The target is an NlpC/P60 family protein from Ruminococcus sp.

Target sequence: KNQSDEDLIKAVNQKFGTEIKYDEFQKMMQSIKGAEISTAGFSDKTTKNNLDLVKWCENAYKNGWGYVYGGYGQVCTKQYLDQQASLFPGNNEAGGEMRQVGEKWLGKRVCDCIGLIKSYAWYNADSGEIVAGSNGFTDCGANSIWSSVTESGPISNMPDTPGLAVWMNGHIGVYIGNGEVIEAQGTAYGVVKTELNGRGWTKWLKIPNIKYVEVKSK

Starting minibinder: SEEERKKAREKRQKQLVKTLYKILEARGFNMKNSIKRQVLFALVAALFESKGEDFDFDFDFDDDFFDDDFFDDDDLDDFIDDLLRRR

Predicted starting complex, target first:
Amino acid sequence: KNQSDEDLIKAVNQKFGTEIKYDEFQKMMQSIKGAEISTAGFSDKTTKNNLDLVKWCENAYKNGWGYVYGGYGQVCTKQYLDQQASLFPGNNEAGGEMRQVGEKWLGKRVCDCIGLIKSYAWYNADSGEIVAGSNGFTDCGANSIWSSVTESGPISNMPDTPGLAVWMNGHIGVYIGNGEVIEAQGTAYGVVKTELNGRGWTKWLKIPNIKYVEVKSK
Amino acid sequence: SEEERKKAREKRQKQLVKTLYKILEARGFNMKNSIKRQVLFALVAALFESKGEDFDFDFDFDDDFFDDDFFDDDDLDDFIDDLLRRR
């Protein structure tokens, strides 16, 4: 039997004395679906590579991932926000304005700038879990990643290679081709798509432990 | 009393979460997935807070919590069955 979501929520509201709006329930279903990690269309589910990193970032953007400092793909709950505010009070401001801004991400997966990359690097397709420190990718921040980088250069000579990281002091994003970047920009913005030019990136780098496959160009 | 009001509020919130969980299962969501349960709880808590109400209980994400036999409330189960027409 088919029942409309409006009828179901009306009955729920009547039973429990709540005022759940239909659009609130629809957003709830979208968020639950968006928290699923899909590797459909990935070229290599066993070896981390630049092309699948791009797809990962595009999925994070499409699914509305947010930003919490210290995050690498966790579900944003109030407990998680409180935990991260306690661990990183300067970034997440326990009881302050930034902690409250972070509540816009409740129910969504969250990461910080390097955590967007870490979520992919640490994802195990067989288990469906993000396991910190796995796949040979050492935990790091946007600045400390440089200790493991073997290929890099100034942004002015960046190859047109999707999946390169773009970097400025204290911040990192992923070049997705066509002059565009996906980055976890900050607590107010979450994961966003921005233009490569004009953002202030100063360097590019190949992300450690990610295979860079050649994309044939014309 | 304040304690009695808190317990009644917690019971109603648990019943609401079970009901939403069952609706989502009926809509094809695999709600045994712990991530989806975490998202559901986070969103219900956010909804209550946006309306000025506390969301007072902290779910153990044990799979047994959402088992029909484990969450024993016959009146609620009858309501859910009628709502979803699963009799």

All structures and binding outcomes here were predicted by computation, not measured.

The first trial changed binder leucine 43 to asparagine, which would probably have left binding about the same. This helix 2 position kept touching target Met28 but lost target Gly107, so a hydrophobic side chain seemed optional. The starting design remained the reference, the best design so far.

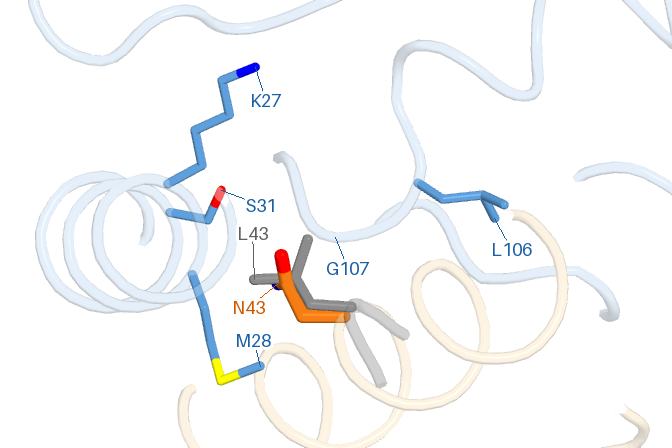
Leucine 43 to asparagine, with the old side chain gray, the new one orange, and target residues including Met28 and Gly107 blue. Only one of the repeated predictions is pictured each time, with dashes for its possible hydrogen bonds; a bond that most other predictions lack is treated as absent in the text.

Glutamine 15 to valine and lysine 36 to tyrosine, placed in the reference, shifted predicted binding unfavorably. Val15 in helix 1 still met target Phe16. In helix 2, Tyr36 replaced the salt bridge to target Glu36 with a hydrogen bond. Losing that charge pair was a plausible cause, though the trial did not separate the mutations.

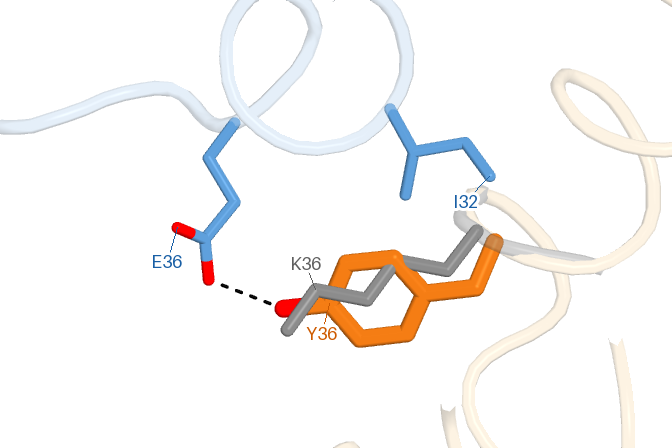
Lysine 36 to tyrosine, with target Ile32 and Glu36.

With leucine 24 to phenylalanine, the binder's computed affinity stayed about where it was. The ring in helix 1 lay against target Phe25, Met29 and Ile32, just as leucine had. This hydrophobic patch apparently accepted extra bulk without rewarding it.

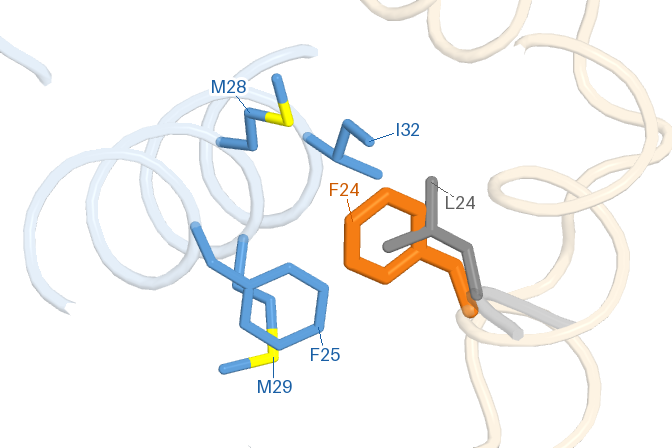
Leucine 24 to phenylalanine, with target Phe25, Met28, Met29 and Ile32.

As for leucine 43 to glutamine, modelled binding hardly moved. Gln43 kept leucine's contacts with target Met28 and Gly107 and added hydrogen bonds to target Ser31 and the Leu106 backbone. Those bonds may only have repaid the cost of taking an amide out of water.

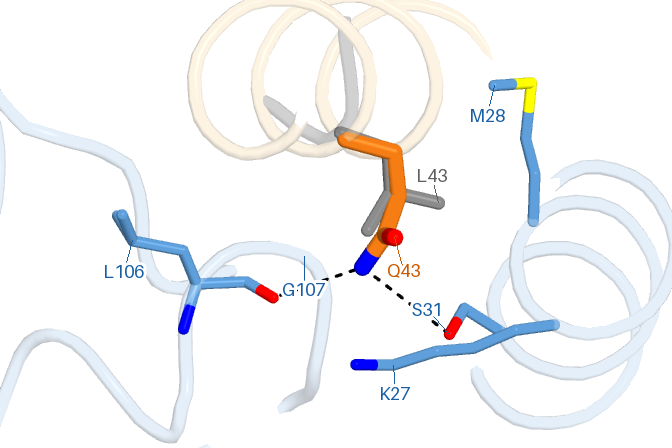
Leucine 43 to glutamine, with target Met28, Ser31, Leu106 and Gly107.

Changing alanine 42 to leucine and glutamate 49 to tyrosine would probably have compromised binding. In helix 2, Ala42 had rested on target Thr77, and Glu49 had formed a salt bridge with target Lys78. Neither replacement held a consistent contact. Crowding at position 42, the lost charge pair, or both could have been responsible.

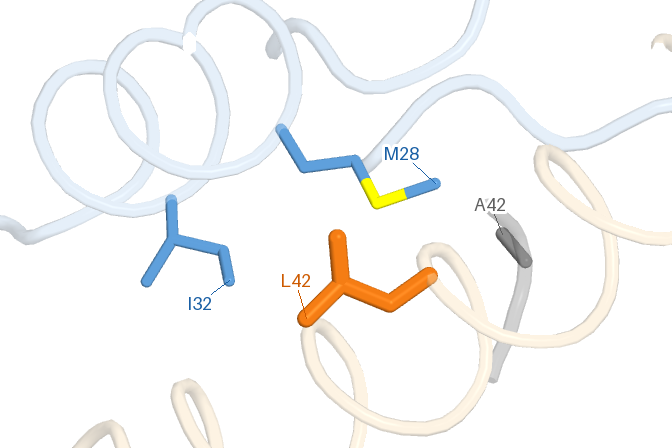
Alanine 42 to leucine, with the old binder overlaid on the new pose, and target Met28 and Ile32.

Valine 39 to serine and lysine 51 to glutamine, both in helix 2, left predicted binding roughly unchanged. Ser39 gave up target Ser31 and Val75 but hydrogen-bonded to the target's Gly107 backbone. Gln51 stayed against target Glu19 without lysine's bond to its backbone. The gains and losses may have balanced.

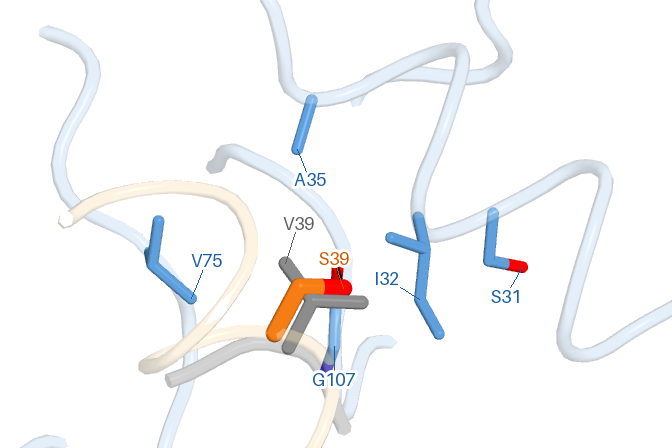
Valine 39 to serine, with target Ser31, Ile32, Val75 and Gly107.

With leucine 47 to tyrosine, predicted affinity rose. Leucine in helix 2 had reached only target Ile20, whereas tyrosine also covered Thr18 and Glu19 and hydrogen-bonded to the Glu19 backbone. Binder Lys51 lost its own bond to that backbone, while binder Phe48 met target Thr18. A ring with a polar tip likely suited this partly polar loop. This design became the reference.

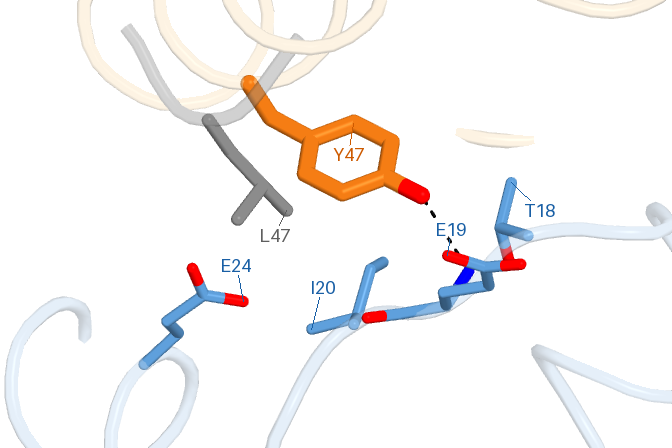
Leucine 47 to tyrosine, with target Thr18, Glu19 and Ile20.

When it came to glutamine 15 to histidine and isoleucine 35 to alanine, modelled binding got better. His15 stayed on target Phe16, which binder Phe79 now also touched. In helix 2, the small alanine only grazed target Ala35, Val75 and Arg109, where isoleucine had nestled. The contacts did not clearly explain the gain, and neither mutation could be credited alone. Both joined Tyr47 in the reference.

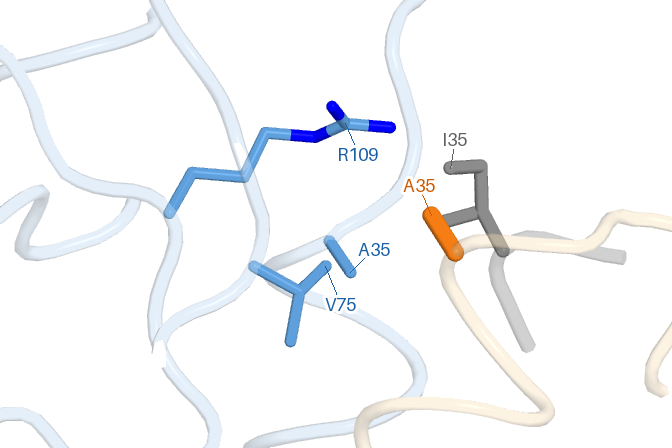
Isoleucine 35 to alanine, with target Ala35, Val75 and Arg109.

Mutating phenylalanine 29 to isoleucine and arginine 86 to methionine would probably have made little difference to binding. Ile29, in the loop after helix 1, kept target Met29 and Lys33 but lost Ile32. In the binder's tail, Met86 reached target Asp7, whereas arginine had lacked a lasting partner.

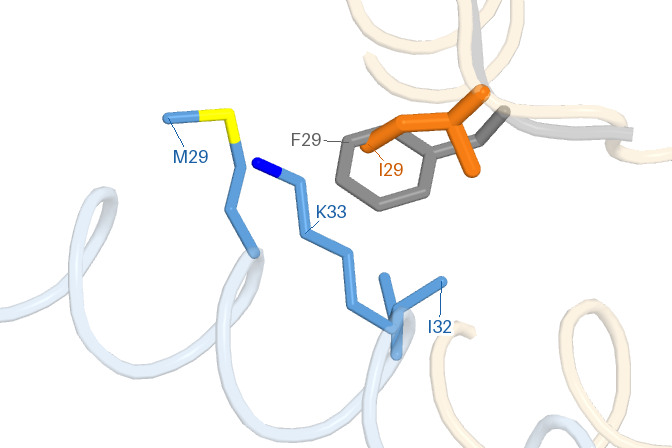
Phenylalanine 29 to isoleucine, with target Met29, Ile32 and Lys33.

Leucine 24 to phenylalanine and phenylalanine 29 to isoleucine, placed together in the reference, left computed binding about level. Binder Leu24 touched only target Ile32 in this reference, and the ring added Phe25, Met28 and Met29. Binder Ile29 again let go of target Ile32. The hydrophobic packing seemed simply to be redistributed.

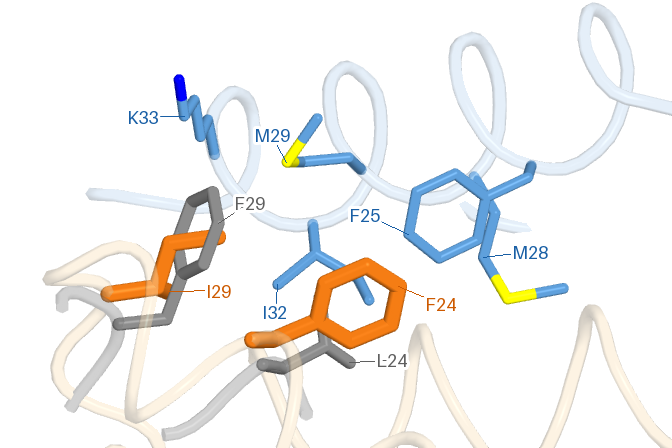
Leucine 24 to phenylalanine and phenylalanine 29 to isoleucine, with target Phe25, Met29 and Ile32.

With binder alanine 35 to glutamate and arginine 85 to glutamate, expected affinity fell. Glu35 gained contact with target Val75 and a salt bridge to target Arg109, while tail position 85 had no stable partner before or after. These contacts did not explain the drop. Burying a carboxylate or making the binder more negative might have outweighed the new bridge.

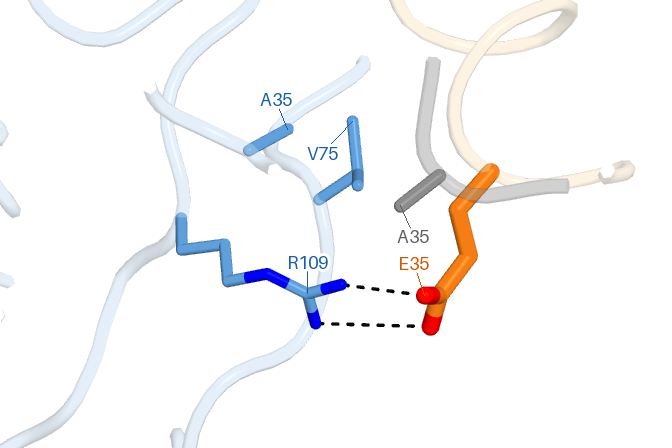
Binder alanine 35 to glutamate, with target Ala35, Val75 and Arg109.

As for valine 39 to serine alone, predicted binding stayed much the same. Serine again traded contact with target Ser31 and Val75 for a hydrogen bond to the target's Gly107 backbone, which supported the idea of an even exchange.

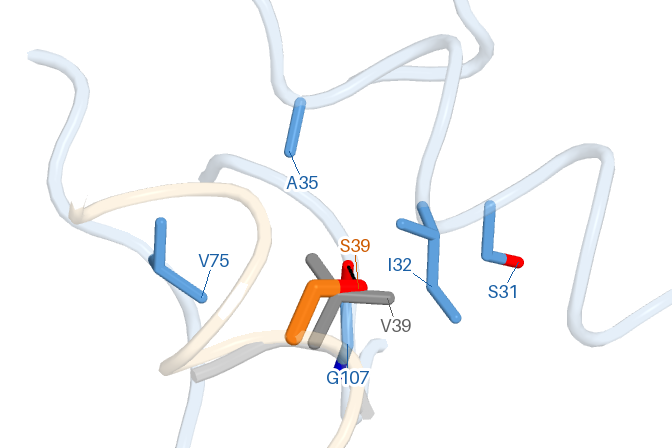
Valine 39 to serine, with target Ser31, Ile32, Val75 and Gly107.

Changing leucine 24 to phenylalanine and lysine 36 to valine would probably have compromised binding severely. Phe24 added target Phe25 and Met29, while Val36 stayed against target Ile32 and Glu36 without a salt bridge. Binder Leu20, Met31 and Leu40 also lost hydrophobic contacts. Since Phe24 had been tolerated before, Val36 was the likelier cause.

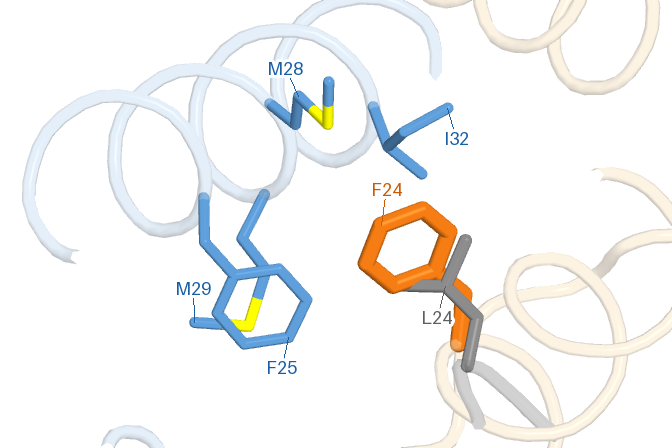
Leucine 24 to phenylalanine, with target Phe25, Met28, Met29 and Ile32.

Leucine 24 to phenylalanine and arginine 86 to methionine left modelled binding close to that of the reference. Phe24 spread across the target's hydrophobic patch and Met86 reached target Asp7 and Leu8, while binder Leu40 lost target Met28. Broader contact again brought no clear benefit.

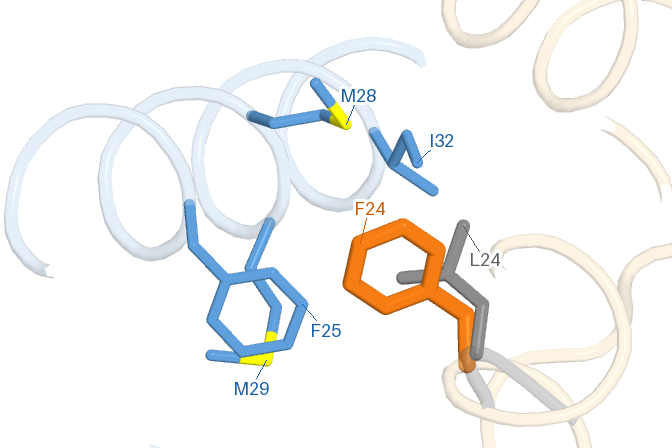
Leucine 24 to phenylalanine, with target Phe25, Met28, Met29 and Ile32.

With glutamate 49 to aspartate, computed affinity held roughly steady. The shorter acid preserved the salt bridge to target Lys78, although it sat near the like-charged target Glu103. Keeping the charge pair may have mattered more than side-chain length.

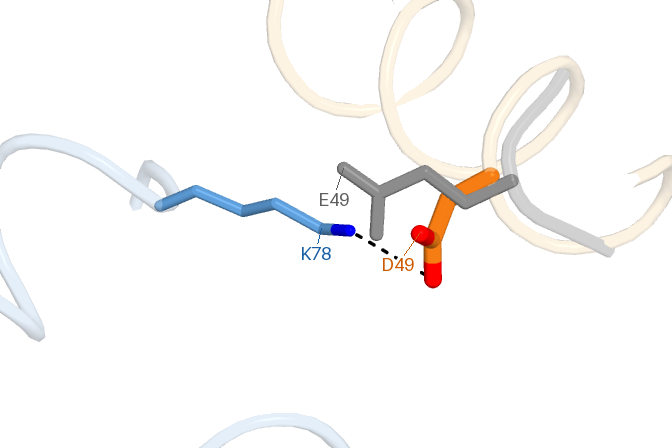
Glutamate 49 to aspartate, with target Lys78.

When it came to lysine 36 to valine alone, predicted binding got worse. Valine lost both the salt bridge to target Glu36 and the contact with target Ile32, and new hydrogen bonds from binder Asn30 and Ser34 evidently did not compensate. Lysine probably fitted because its long carbon chain could lie on Ile32 while its charged tip met Glu36. Neither valine nor tyrosine offered that combination.

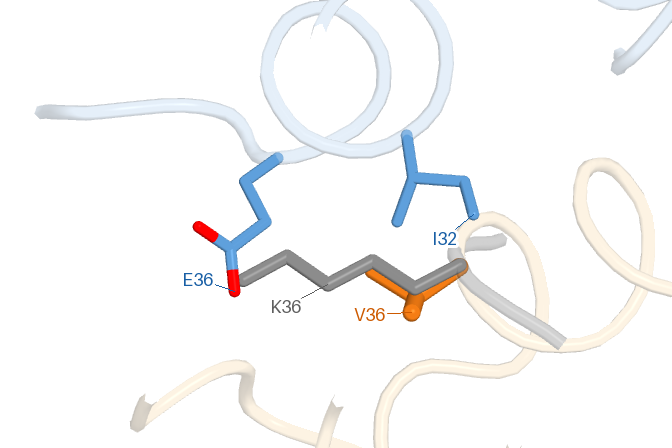
Lysine 36 to valine, with target Ile32 and Glu36.

Mutating alanine 46 to methionine and arginine 86 to methionine would probably have left binding essentially untouched. Met46 in helix 2 settled against target Leu106, which alanine had only brushed, and Met86 again met target Asp7 and Leu8. Binder Leu43 lost target Gly107. The added contacts may have been too peripheral to matter.

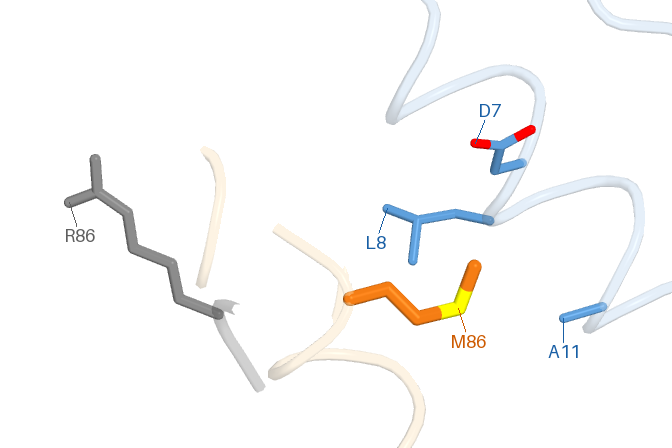
Arginine 86 to methionine, with the old binder overlaid on the new pose, and target Asp7, Leu8 and Ala11.

The best design overall carried glutamine 15 to histidine, isoleucine 35 to alanine and leucine 47 to tyrosine. It was predicted to bind far better than the start, with a confidently modelled interface.

Final sequence: SEEERKKAREKRQKHLVKTLYKILEARGFNMKNSAKRQVLFALVAAYFESKGEDFDFDFDFDDDFFDDDFFDDDDLDDFIDDLLRRR

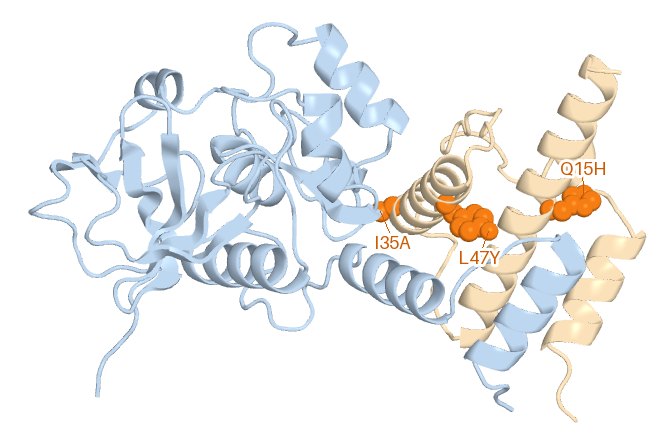
The final complex, with the target pale blue, the binder pale orange, and side chains that differ from the start as orange spheres.

For this target, the predictions favored lysine at binder position 36 facing target Glu36, and tyrosine at 47 along the target's Thr18 to Ile20 loop. They also favored binder His15 and Ala35, tested only as a pair. Either acid served at position 49 opposite target Lys78, with a small alanine at 42 against target Thr77.

Binder Leu20, Ile23, Leu24, Phe29 and Leu40 covered the target's hydrophobic helix face from Phe25 to Ile32, while helices 1 and 3 met target Phe16. More bulk at binder positions 24 or 46, or methionine at 86, brought no predicted gain, and the neutral polar residues tried at 39 and 43 were merely tolerated. The clearest thing to avoid was losing the lysine at 36. The predictions also disfavored leucine at 42 combined with tyrosine at 49, and glutamates placed together at 35 and 85.